# Substitutions in an antibody Fv directed at human LOX-1

A loop arginine, flanked by a tyrosine and several prolines, distinguishes this site on the C-type lectin domain of human oxidized low-density lipoprotein receptor 1 (LOX-1). All structures and binding outcomes in this ranked series of variants come from computation, not experiment.

Target sequence: HGENCYLFSSGSFNWEKSQEKCLSLDAKLLKINSTADLDFIQQAISYSSFPFWMGLSRRNPSYPWLWEDGSPLMPHLFRVRGAVSQTYPSGTCAYIQRGAVYAENCILAAFSICQ

Starting Fv: VH: EVQLVESGGGLVQPGGSLRLSCAASGFIFSKFAMNWVRQAPGKGLEWVGEINNKSPTSTTHYAESVKGRFTISRDDSKNSLYLQMNSLKTEDTAVYYCARLLPGPNDSDNPDDNDDPWGQGTTVTVSS VL: DIVMTQTPLSLSVTPGQPASISCKSSQSLVDYEGNTYLNWVLQKPGQSPQRLIYEVSKRDSGVPDRFSGSGSGTDFTLKISRVEAEDVGVYYCMQLFGLPTFGQGTKLEIK

Predicted starting complex, target first:
């Protein structure tokens, strides 16, 4: 898509392991910078009901949602649904599934998208 | 009492290396991301970098001015934060602080989680 | 990076008079939940920095009510209603929306 290549994982791992897998491919977990990026990813996964980790996480509710590069989630791009009020020891991570983005404990397994 | 104490500062030549330490006490160190902030003589505060509170791999971020030369690490069993500085330049001369940089109180029953401590700083001087 | 710009950089105030410090960010510090990640930090002479105000307008513990913060989005103000001698130091705004950045600092002096 455009000037970027996306890799969809063949396996399901927790967020940290997914990050390591992307890094081993000289890549990072998905970062969505625009509604065009979001639309493309939504189409690319339209045939799947599986959750896919992205490079968005939150240390606890007092912190903003941050991408792996430390930049914040822009407020008009999308909302993260299912955000929890309690702190998880491993943090809270975001995944995309069926066109929406959700919050979940980072230790749970999901497929991933690298770029 | 919540405390952060830096050590390891000193005089070093350009191109040299130095390792700073920050000892934490009075709070559960492993629960928090930690930061290094520096202040050059007569200048303002400059964020240097952070290390997240995650195990087994703690994510780090760095200011562009130090990226590739500085490495932040932590040892949660020793309640310690470290800054390894390599390829030092004269513009790295500063007082270095460790800090939590908490956005605000965490709504915790533990008041130690709501403080935003800074250490007293340790001085690094880079000159020939 | 989010650039924080403070004005003025230096302020000399007669005791008992008000002071006002402006801070502007290069982009909005508001997330989609309405949280605004703007803090004020004070560094008194010879001391380490300390948090003064969090979340734009909320005073940290022990901070006198003569300090008030306000603002929205990208424009923020710290006001001291009646400056006292103990208020001297350098005031920094800082953002914690992205990777932390500080304003240049405003040095407050008593004349």
């Amino acid at each position: 898509h455009g000037e970027n290549c996306y890799l969809f994982s063949s396996g399901s791992f927790n967020w940290e392991k997914s990050q390591e897998k992307c890094l081993s491919l000289d890549a990072k977990l998905l970062k969505i910078n625009s509604t065009a990026d979001l639309d493309f990813i939504q189409q690319a996964i339209s045939y799947s009901s599986f959750p896919f980790w992205m490079g968005l996480s939150r240390r606890n509710p007092s912190y903003p949602w941050l991408w792996e590069d430390g930049s914040p989630l822009m407020p008009h791009l999308f909302r993260v649904r299912g955000a929890v009020s309690q702190t998880y020891p491993s943090g809270t991570c975001a995944y995309i599934q069926r066109g929406a983005v959700y919050a979940e404990n980072c230790i749970l397994a999901a497929f991933s998208i690298c770029q | 009492e919540v405390q952060l104490v830096e050590s390891g500062g000193g005089l070093v030549q350009p191109g040299g290396s130095l390792r700073l330490s920050c000892a934490a006490s009075g709070f559960i160190f492993s629960k928090f991301a930690m930061n290094w902030v520096r202040q050059a003589p007569g200048k303002g505060l400059e964020w240097v970098g952070e290390i997240n509170n995650k195990s087994p791999t703690s994510t780090t971020h760095y200011a562009e001015s130090v990226k590739g030369r500085f490495t932040i690490s932590r040892d949660d069993s020793k309640n310690s934060l470290y800054l390894q500085m390599n390829s030092l330049k004269t513009e790295d001369t500063a007082v270095y602080y460790c800090a939590r940089l908490l956005p605000g109180p965490n709504d915790s029953d533990n008041p130690d989680d709501n403080d935003d401590p800074w250490g007293q700083g340790t001085t690094v001087t880079v000159s020939s | 990076d989010i650039v924080m710009t403070q004005t003025p950089l230096s302020l000399s105030v007669t005791p008992g008079q008000p002071a006002s410090i402006s801070c502007k960010s290069s982009q909005s510090l508001v997330d989609y939940e309405g949280n605004t990640y703007l803090n004020w930090v004070l560094q008194k002479p010879g001391q380490s920095p300390q948090r003064l105000i969090y979340e734009v307008s909320k005073r940290d513990s022990g901070v006198p009510d003569r300090f008030s913060g306000s603002g929205s989005g990208t424009d923020f103000t710290l006001k001291i209603s009646r400056v006292e001698a103990e208020d001297v130091g350098v005031y920094y705004c800082m953002q914690l929306f992205g990777l932390p950045t500080f304003g240049q600092g405003t040095k407050l002096e008593i004349k």

Numbering is sequential along each chain. Antibody residues are marked VH or VL, and all others belong to the target. Each step modifies the parent, the best design so far.

## Step 1: VL Y37E

VL Y37, in CDR-L1, rests against target Y63 and P64. Should it become glutamate, recognition is predicted to deteriorate sharply. No reliable pose emerges, perhaps because a short, charged side chain cannot replace ring-against-ring packing. The parent is kept.

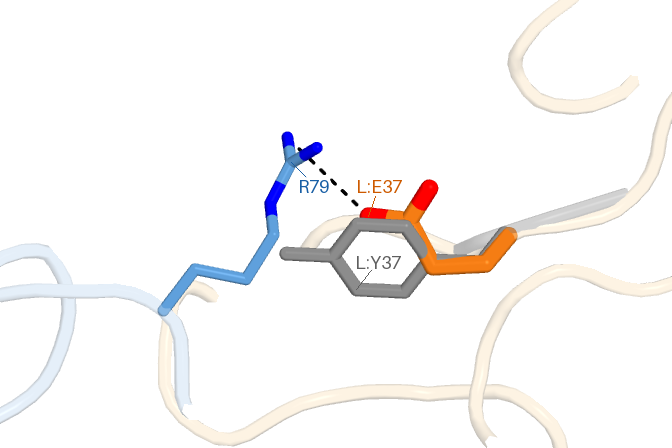
VL Y37E near target R79, with the parent overlaid on the new pose, the old side chain gray, the new one orange and the target blue. Here and below, any dashes link polar atoms that lie close in one sampled model; the description keeps to bonds found in a majority of the models.

## Step 2: VL F97W

VL F97, in CDR-L3, contacts target P64 and P72. The tryptophan variant's modelled engagement fades greatly, and the parent stays. Its placement is uncertain, but the two prolines may favor the particular shape of a phenyl ring.

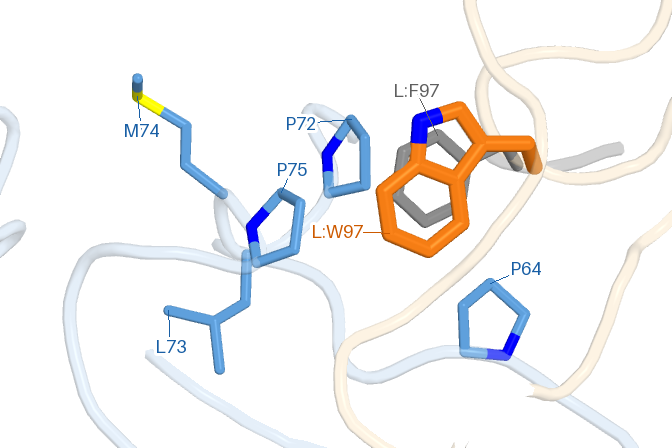
VL F97W with target P64, P72, L73, M74 and P75.

## Step 3: VH E50D, VL Y37S and VL L99K

VH E50 (CDR-H2) forms a salt bridge with target R59, VL Y37 meets Y63 and P64, and VL L99 (CDR-L3) covers G70. This combination is expected to weaken the interaction severely and is dropped. Without a dependable pose, the shorter acid, missing ring and added charge all remain possible causes.

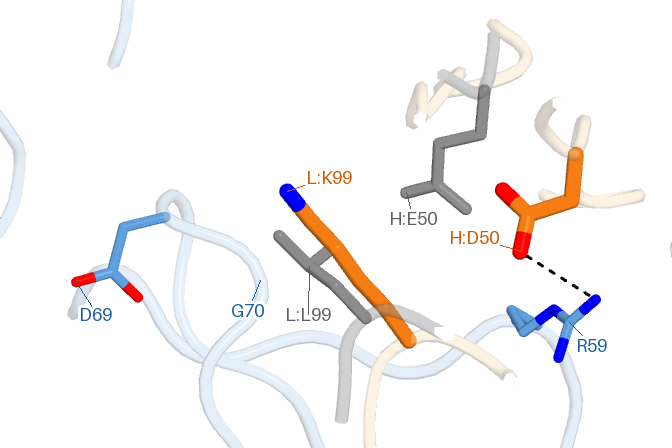
VL L99K and VH E50D with target R59, D69 and G70.

## Step 4: VL Y32K

VL Y32 (CDR-L1) lies against target L73, P75, R79 and V80 and hydrogen-bonds to the V80 backbone. Lysine here is predicted to weaken binding greatly, so the parent stands. The complex cannot be modelled confidently; lysine probably lacks the flat surface this patch suits, and R79 may repel it.

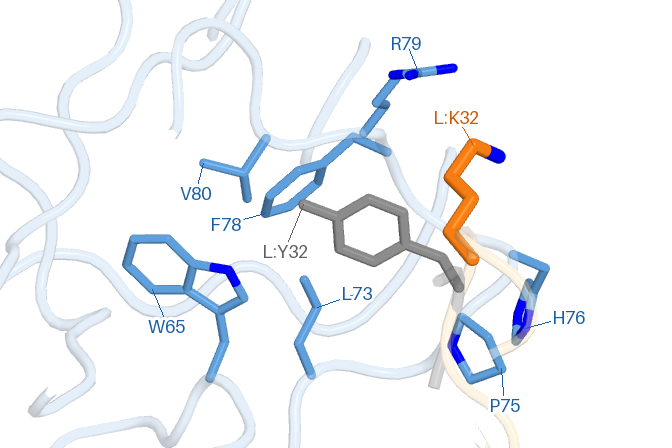
VL Y32K with target W65, L73, P75, H76, F78, R79 and V80.

## Step 5: VH E50Y, VH K54N and VH N106Q

VH E50 pairs with target R59, VH K54 (CDR-H2) has no stable partner, and VH N106 (CDR-H3) hydrogen-bonds to S62. Should all three change, predicted recognition deteriorates steeply, and the parent remains. No trustworthy pose results. Removing the acid opposite R59 is a plausible cause, though not isolated here.

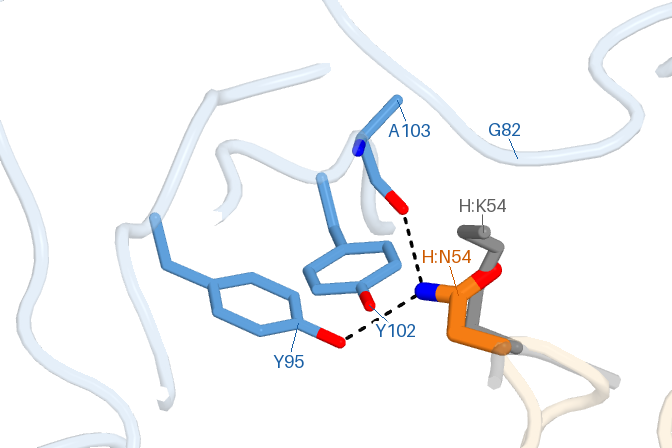
VH K54N with target G82, Y95, Y102 and A103, the parent overlaid on the new pose.

## Step 6: VH P103L and VH P105T

In CDR-H3, VH P103 contacts target S62 and Y63, while VH P105 grazes S62. This variant's computed engagement fades markedly, and it is set aside. Its pose is unresolved; leucine may crowd the target loop, or losing both prolines may loosen CDR-H3.

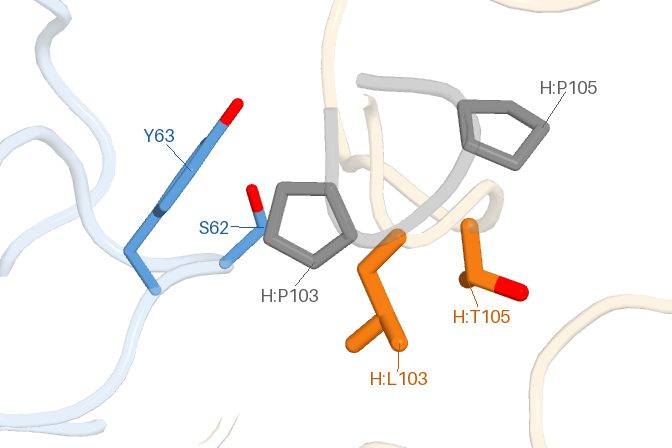
VH P103L and VH P105T with target S62 and Y63.

## Step 7: VL Y37W

Tryptophan replaces the VL tyrosine lying against target Y63 and P64. The substitution is expected to weaken the interaction greatly, so tyrosine stays. No convincing pose forms. Since glutamate also fares poorly, the position seems to need tyrosine's dimensions as well as its aromatic character.

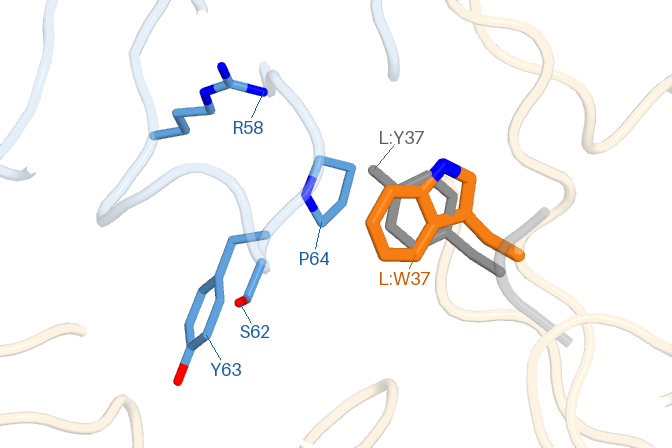
VL Y37W with target R58, S62, Y63 and P64.

## Step 8: VH P103A, VH N106D and VL N35R

VH P103 touches target S62 and Y63, VH N106 hydrogen-bonds to S62, and VL N35 (CDR-L1) skims R58. The set is predicted to leave binding about unchanged and is not adopted.

In a shifted pose, VH A103 retains both contacts, VH D106 meets P61, and VL R35 hydrogen-bonds to the S62 backbone. These and other gains may offset losses such as the hydrogen bond from VH N52 to R59.

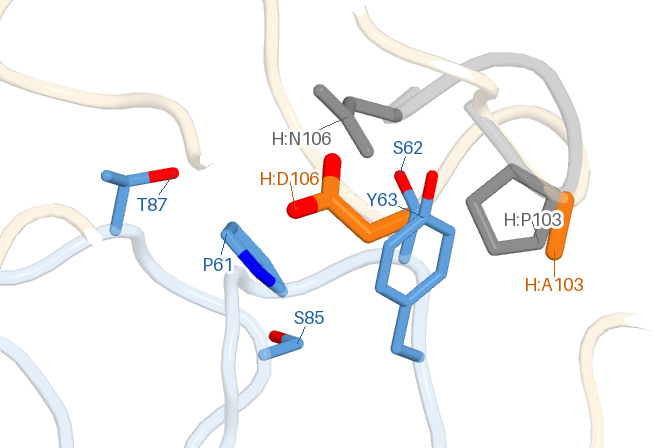
VH N106D and VH P103A with target P61, S62, Y63, S85 and T87, the parent overlaid on the new pose.

## Step 9: VH N52E, VH T57S and VH N106Y

VH N52 and VH T57, both in CDR-H2, hydrogen-bond to target R59 and E16 respectively, as VH N106 does to S62. Should these substitutions be made, recognition is expected to continue essentially unaltered, so the parent is retained.

VH E52 forms a salt bridge with R59, VH Y106 leans on N60 and S62, and VH K54 hydrogen-bonds to target S57. VH S57 only brushes E16, so lost hydrogen bonds may cancel the gains.

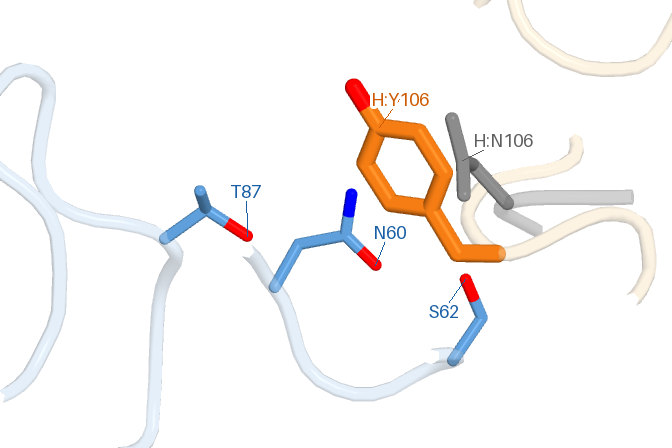
VH N106Y with target N60, S62 and T87.

## Step 10: VL F97V

VL F97 spans target P64 and P72. The valine variant's predicted engagement fades sharply, and phenylalanine stays. No pose is secure. With both smaller and larger hydrophobic replacements disfavored, fit probably matters more than hydrophobicity alone.

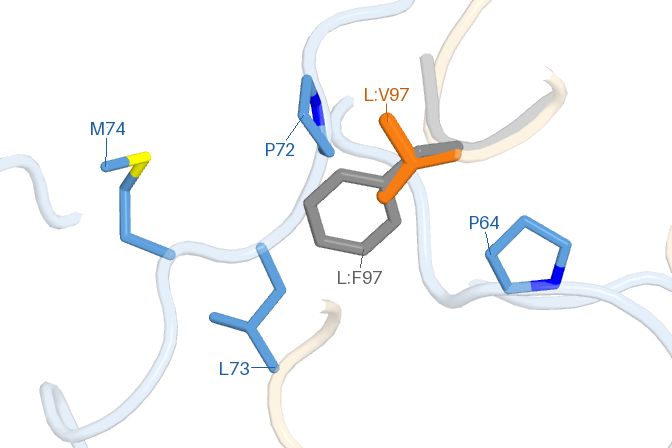
VL F97V with target P64, P72, L73 and M74.

## Step 11: VH A33V, VH P105R and VL L96M

VH A33 (CDR-H1) abuts target R59, while VH P105 and VL L96 (CDR-L3) scarcely reach S62 and P64 respectively. Together these substitutions strengthen the modelled interaction, and the variant becomes the parent.

Each new residue keeps its predecessor's contact, while VH H61 loses D69 and VH L102 loses Y63. Valine may fill space beside R59 better, but the contacts do not explain the gain, and no single substitution can be credited.

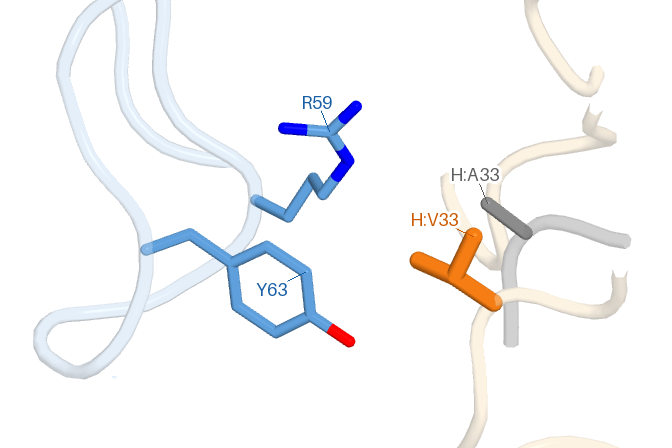
VH A33V with target R59 and Y63.

## Step 12: VH P103I and VL V30F

VH P103 sits against target Y63, and VL V30 (CDR-L1) lightly touches P75. The pair is predicted to weaken binding severely and is discarded. No clear pose is found. As in step 6, bulk at VH 103 may be responsible, although both variants carry a second substitution.

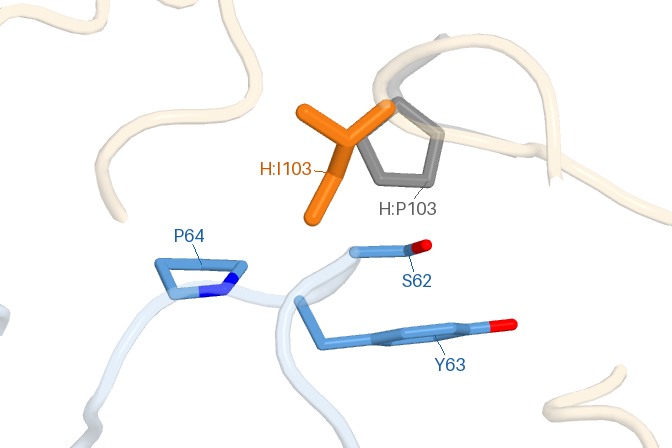
VH P103I with target S62, Y63 and P64.

## Step 13: VH T57S and VH D109S

VH T57 touches and hydrogen-bonds to target E16; VH D109 (CDR-H3) makes no persistent contact. Should both become serine, predicted recognition improves slightly, and both are carried forward.

VH S57 stays against E16 and hydrogen-bonds to Q19, VH S55 bonds to the G91 backbone, and VH P56 reaches target C93 and C106. CDR-H2 may settle more closely, although VH S109, still without a partner, could contribute through charge removal.

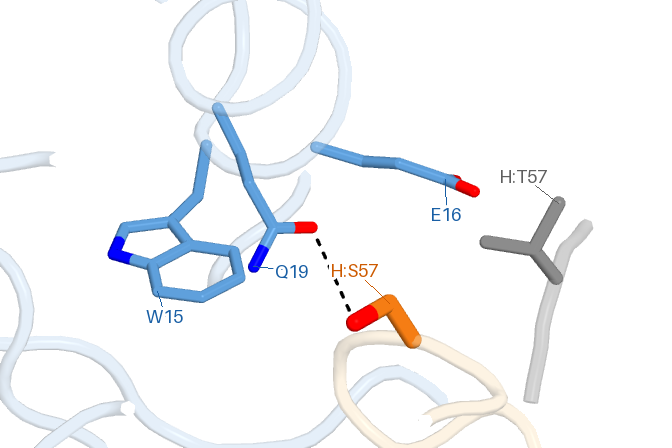
VH T57S with target W15, E16 and Q19, the previous parent overlaid on the new pose.

## Step 14: VH K54R and VH S55G

VH K54 lacks a steady contact, whereas VH S55 meets target S90 and hydrogen-bonds to the G91 backbone. This variant's computed engagement fades, leaving the parent in place.

VH R54 hydrogen-bonds to target S57 and contacts S90 and G91, while VH G55 disengages. R59 gains hydrogen bonds from VH K31 and VH N53 but loses VH V33 and the VH E50 salt bridge, probably an unfavorable exchange.

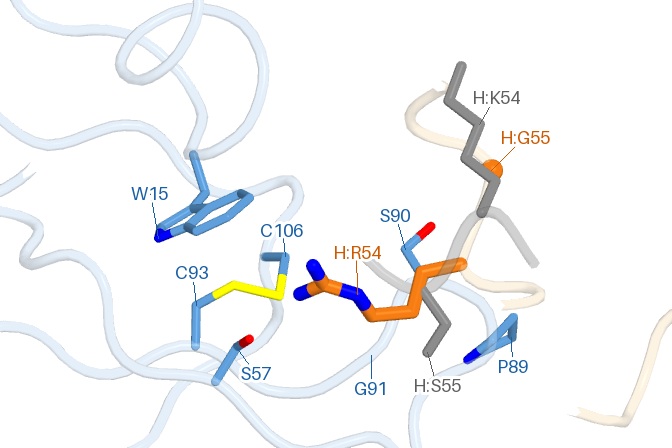
VH K54R and VH S55G with target W15, S57, P89, S90, G91, C93 and C106.

## Step 15: VH D116S

VH D116, in CDR-H3, has no lasting contact with the target. Serine here is expected to strengthen the interaction slightly and joins the parent. It makes no contact either, and the G91, C93 and C106 contacts from step 13 disappear. The benefit is therefore unexplained by contacts and may reflect loop conformation or net charge.

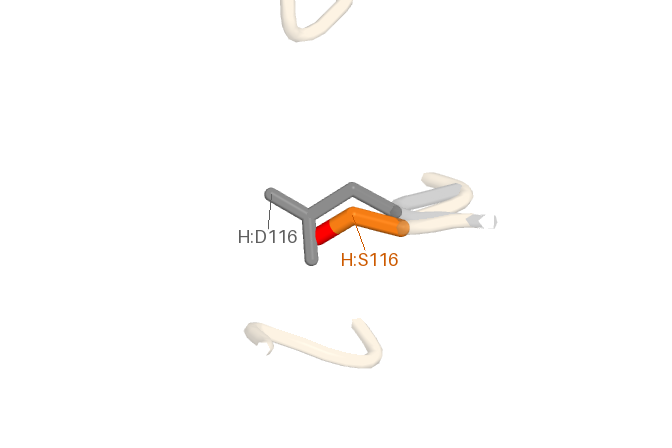
VH D116S, with no target residue near enough to draw.

## Step 16: VH K54R and VH S109D

Neither VH K54 nor VH S109 consistently touches the target. The pair is predicted to weaken binding and is not kept.

VH R54 reaches target S57 and S90, and VH D109 remains unengaged. R59 again trades VH V33 and VH E50 for VH K31 and VH N53, and VH L101 loses its backbone hydrogen bond to Y63. The repeated rearrangement implicates VH R54, though it is never tested alone.

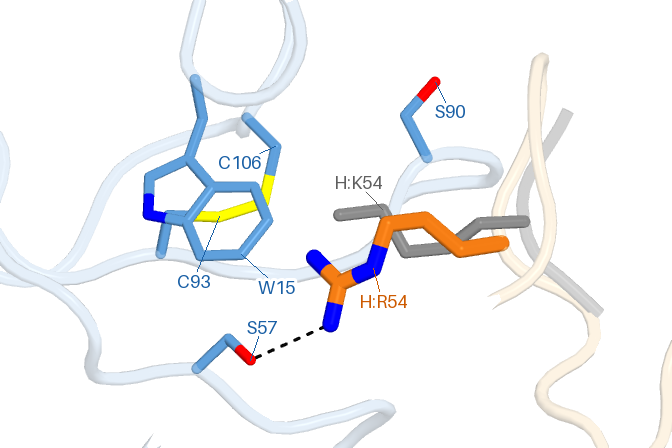
VH K54R with target W15, S57, S90, C93 and C106.

## Step 17: VH S55G, VH P103A and VH R105P

VH S55 grazes target S90, VH P103 rests on Y63, and VH R105 brushes S62. Should all three be replaced, recognition is expected to deteriorate, so the parent holds.

All three new residues make only marginal contact. Despite gains elsewhere, including VH L102 against Y63, VL F97 leaves P64 and VL Y32 loses a backbone hydrogen bond to R79. Looser packing around Y63 and P64 may account for the decline.

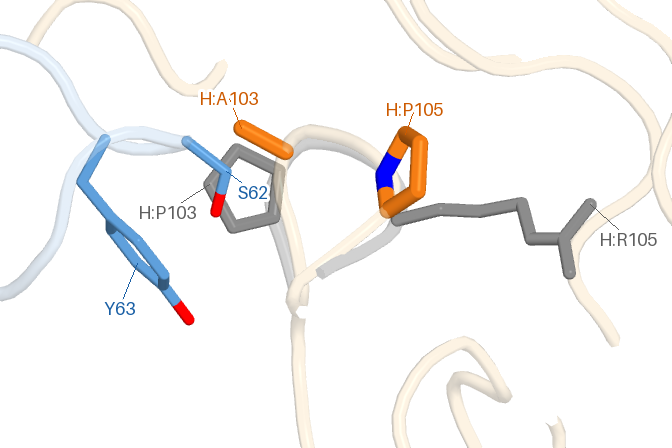
VH P103A and VH R105P with target S62 and Y63.

## The final design and what the target favors

The best design comes from step 15 and carries A33V, T57S, P105R, D109S and D116S in VH, with L96M in VL. Its predicted binding is far better than that of the starting Fv, and its interface is modelled with moderate confidence.

Final Fv: VH: EVQLVESGGGLVQPGGSLRLSCAASGFIFSKFVMNWVRQAPGKGLEWVGEINNKSPSSTTHYAESVKGRFTISRDDSKNSLYLQMNSLKTEDTAVYYCARLLPGRNDSSNPDDNDSPWGQGTTVTVSS VL: DIVMTQTPLSLSVTPGQPASISCKSSQSLVDYEGNTYLNWVLQKPGQSPQRLIYEVSKRDSGVPDRFSGSGSGTDFTLKISRVEAEDVGVYYCMQMFGLPTFGQGTKLEIK

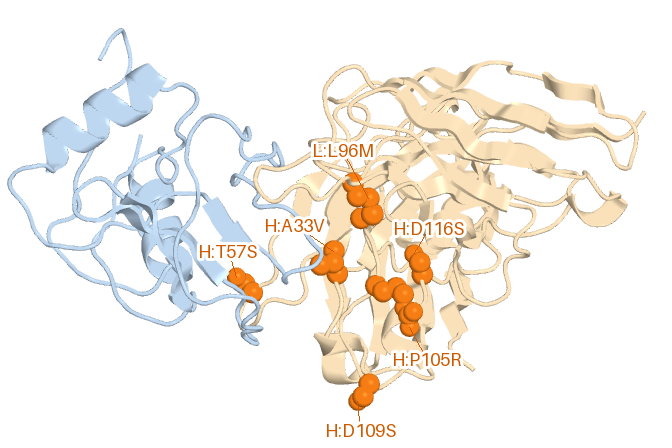
The final complex, with the target pale blue, the Fv pale orange and side chains differing from the start as orange spheres.

The predictions favor three closely fitted aromatics: VL Y32 against target L73, P75, R79 and V80, VL Y37 against Y63 and P64, and VL F97 across P64 and P72. Acids meet the target's arginines, with VL E33 at R58 and VH E50 at R59, beside the small hydrophobic VH V33. Compact VH P103 and the VH L101 backbone hold Y63. At the edges, VH P56 and the small polar VH S57 meet E16, while VH H61 and VL L99 cover the stretch from E68 to G70.

The predictions argue most clearly against resizing those aromatics or replacing them with charged residues. Less certainly, because the evidence comes from combined substitutions, they disfavor bulk at VH 103, arginine at VH 54 and changes that cost R59 its salt bridge with VH E50.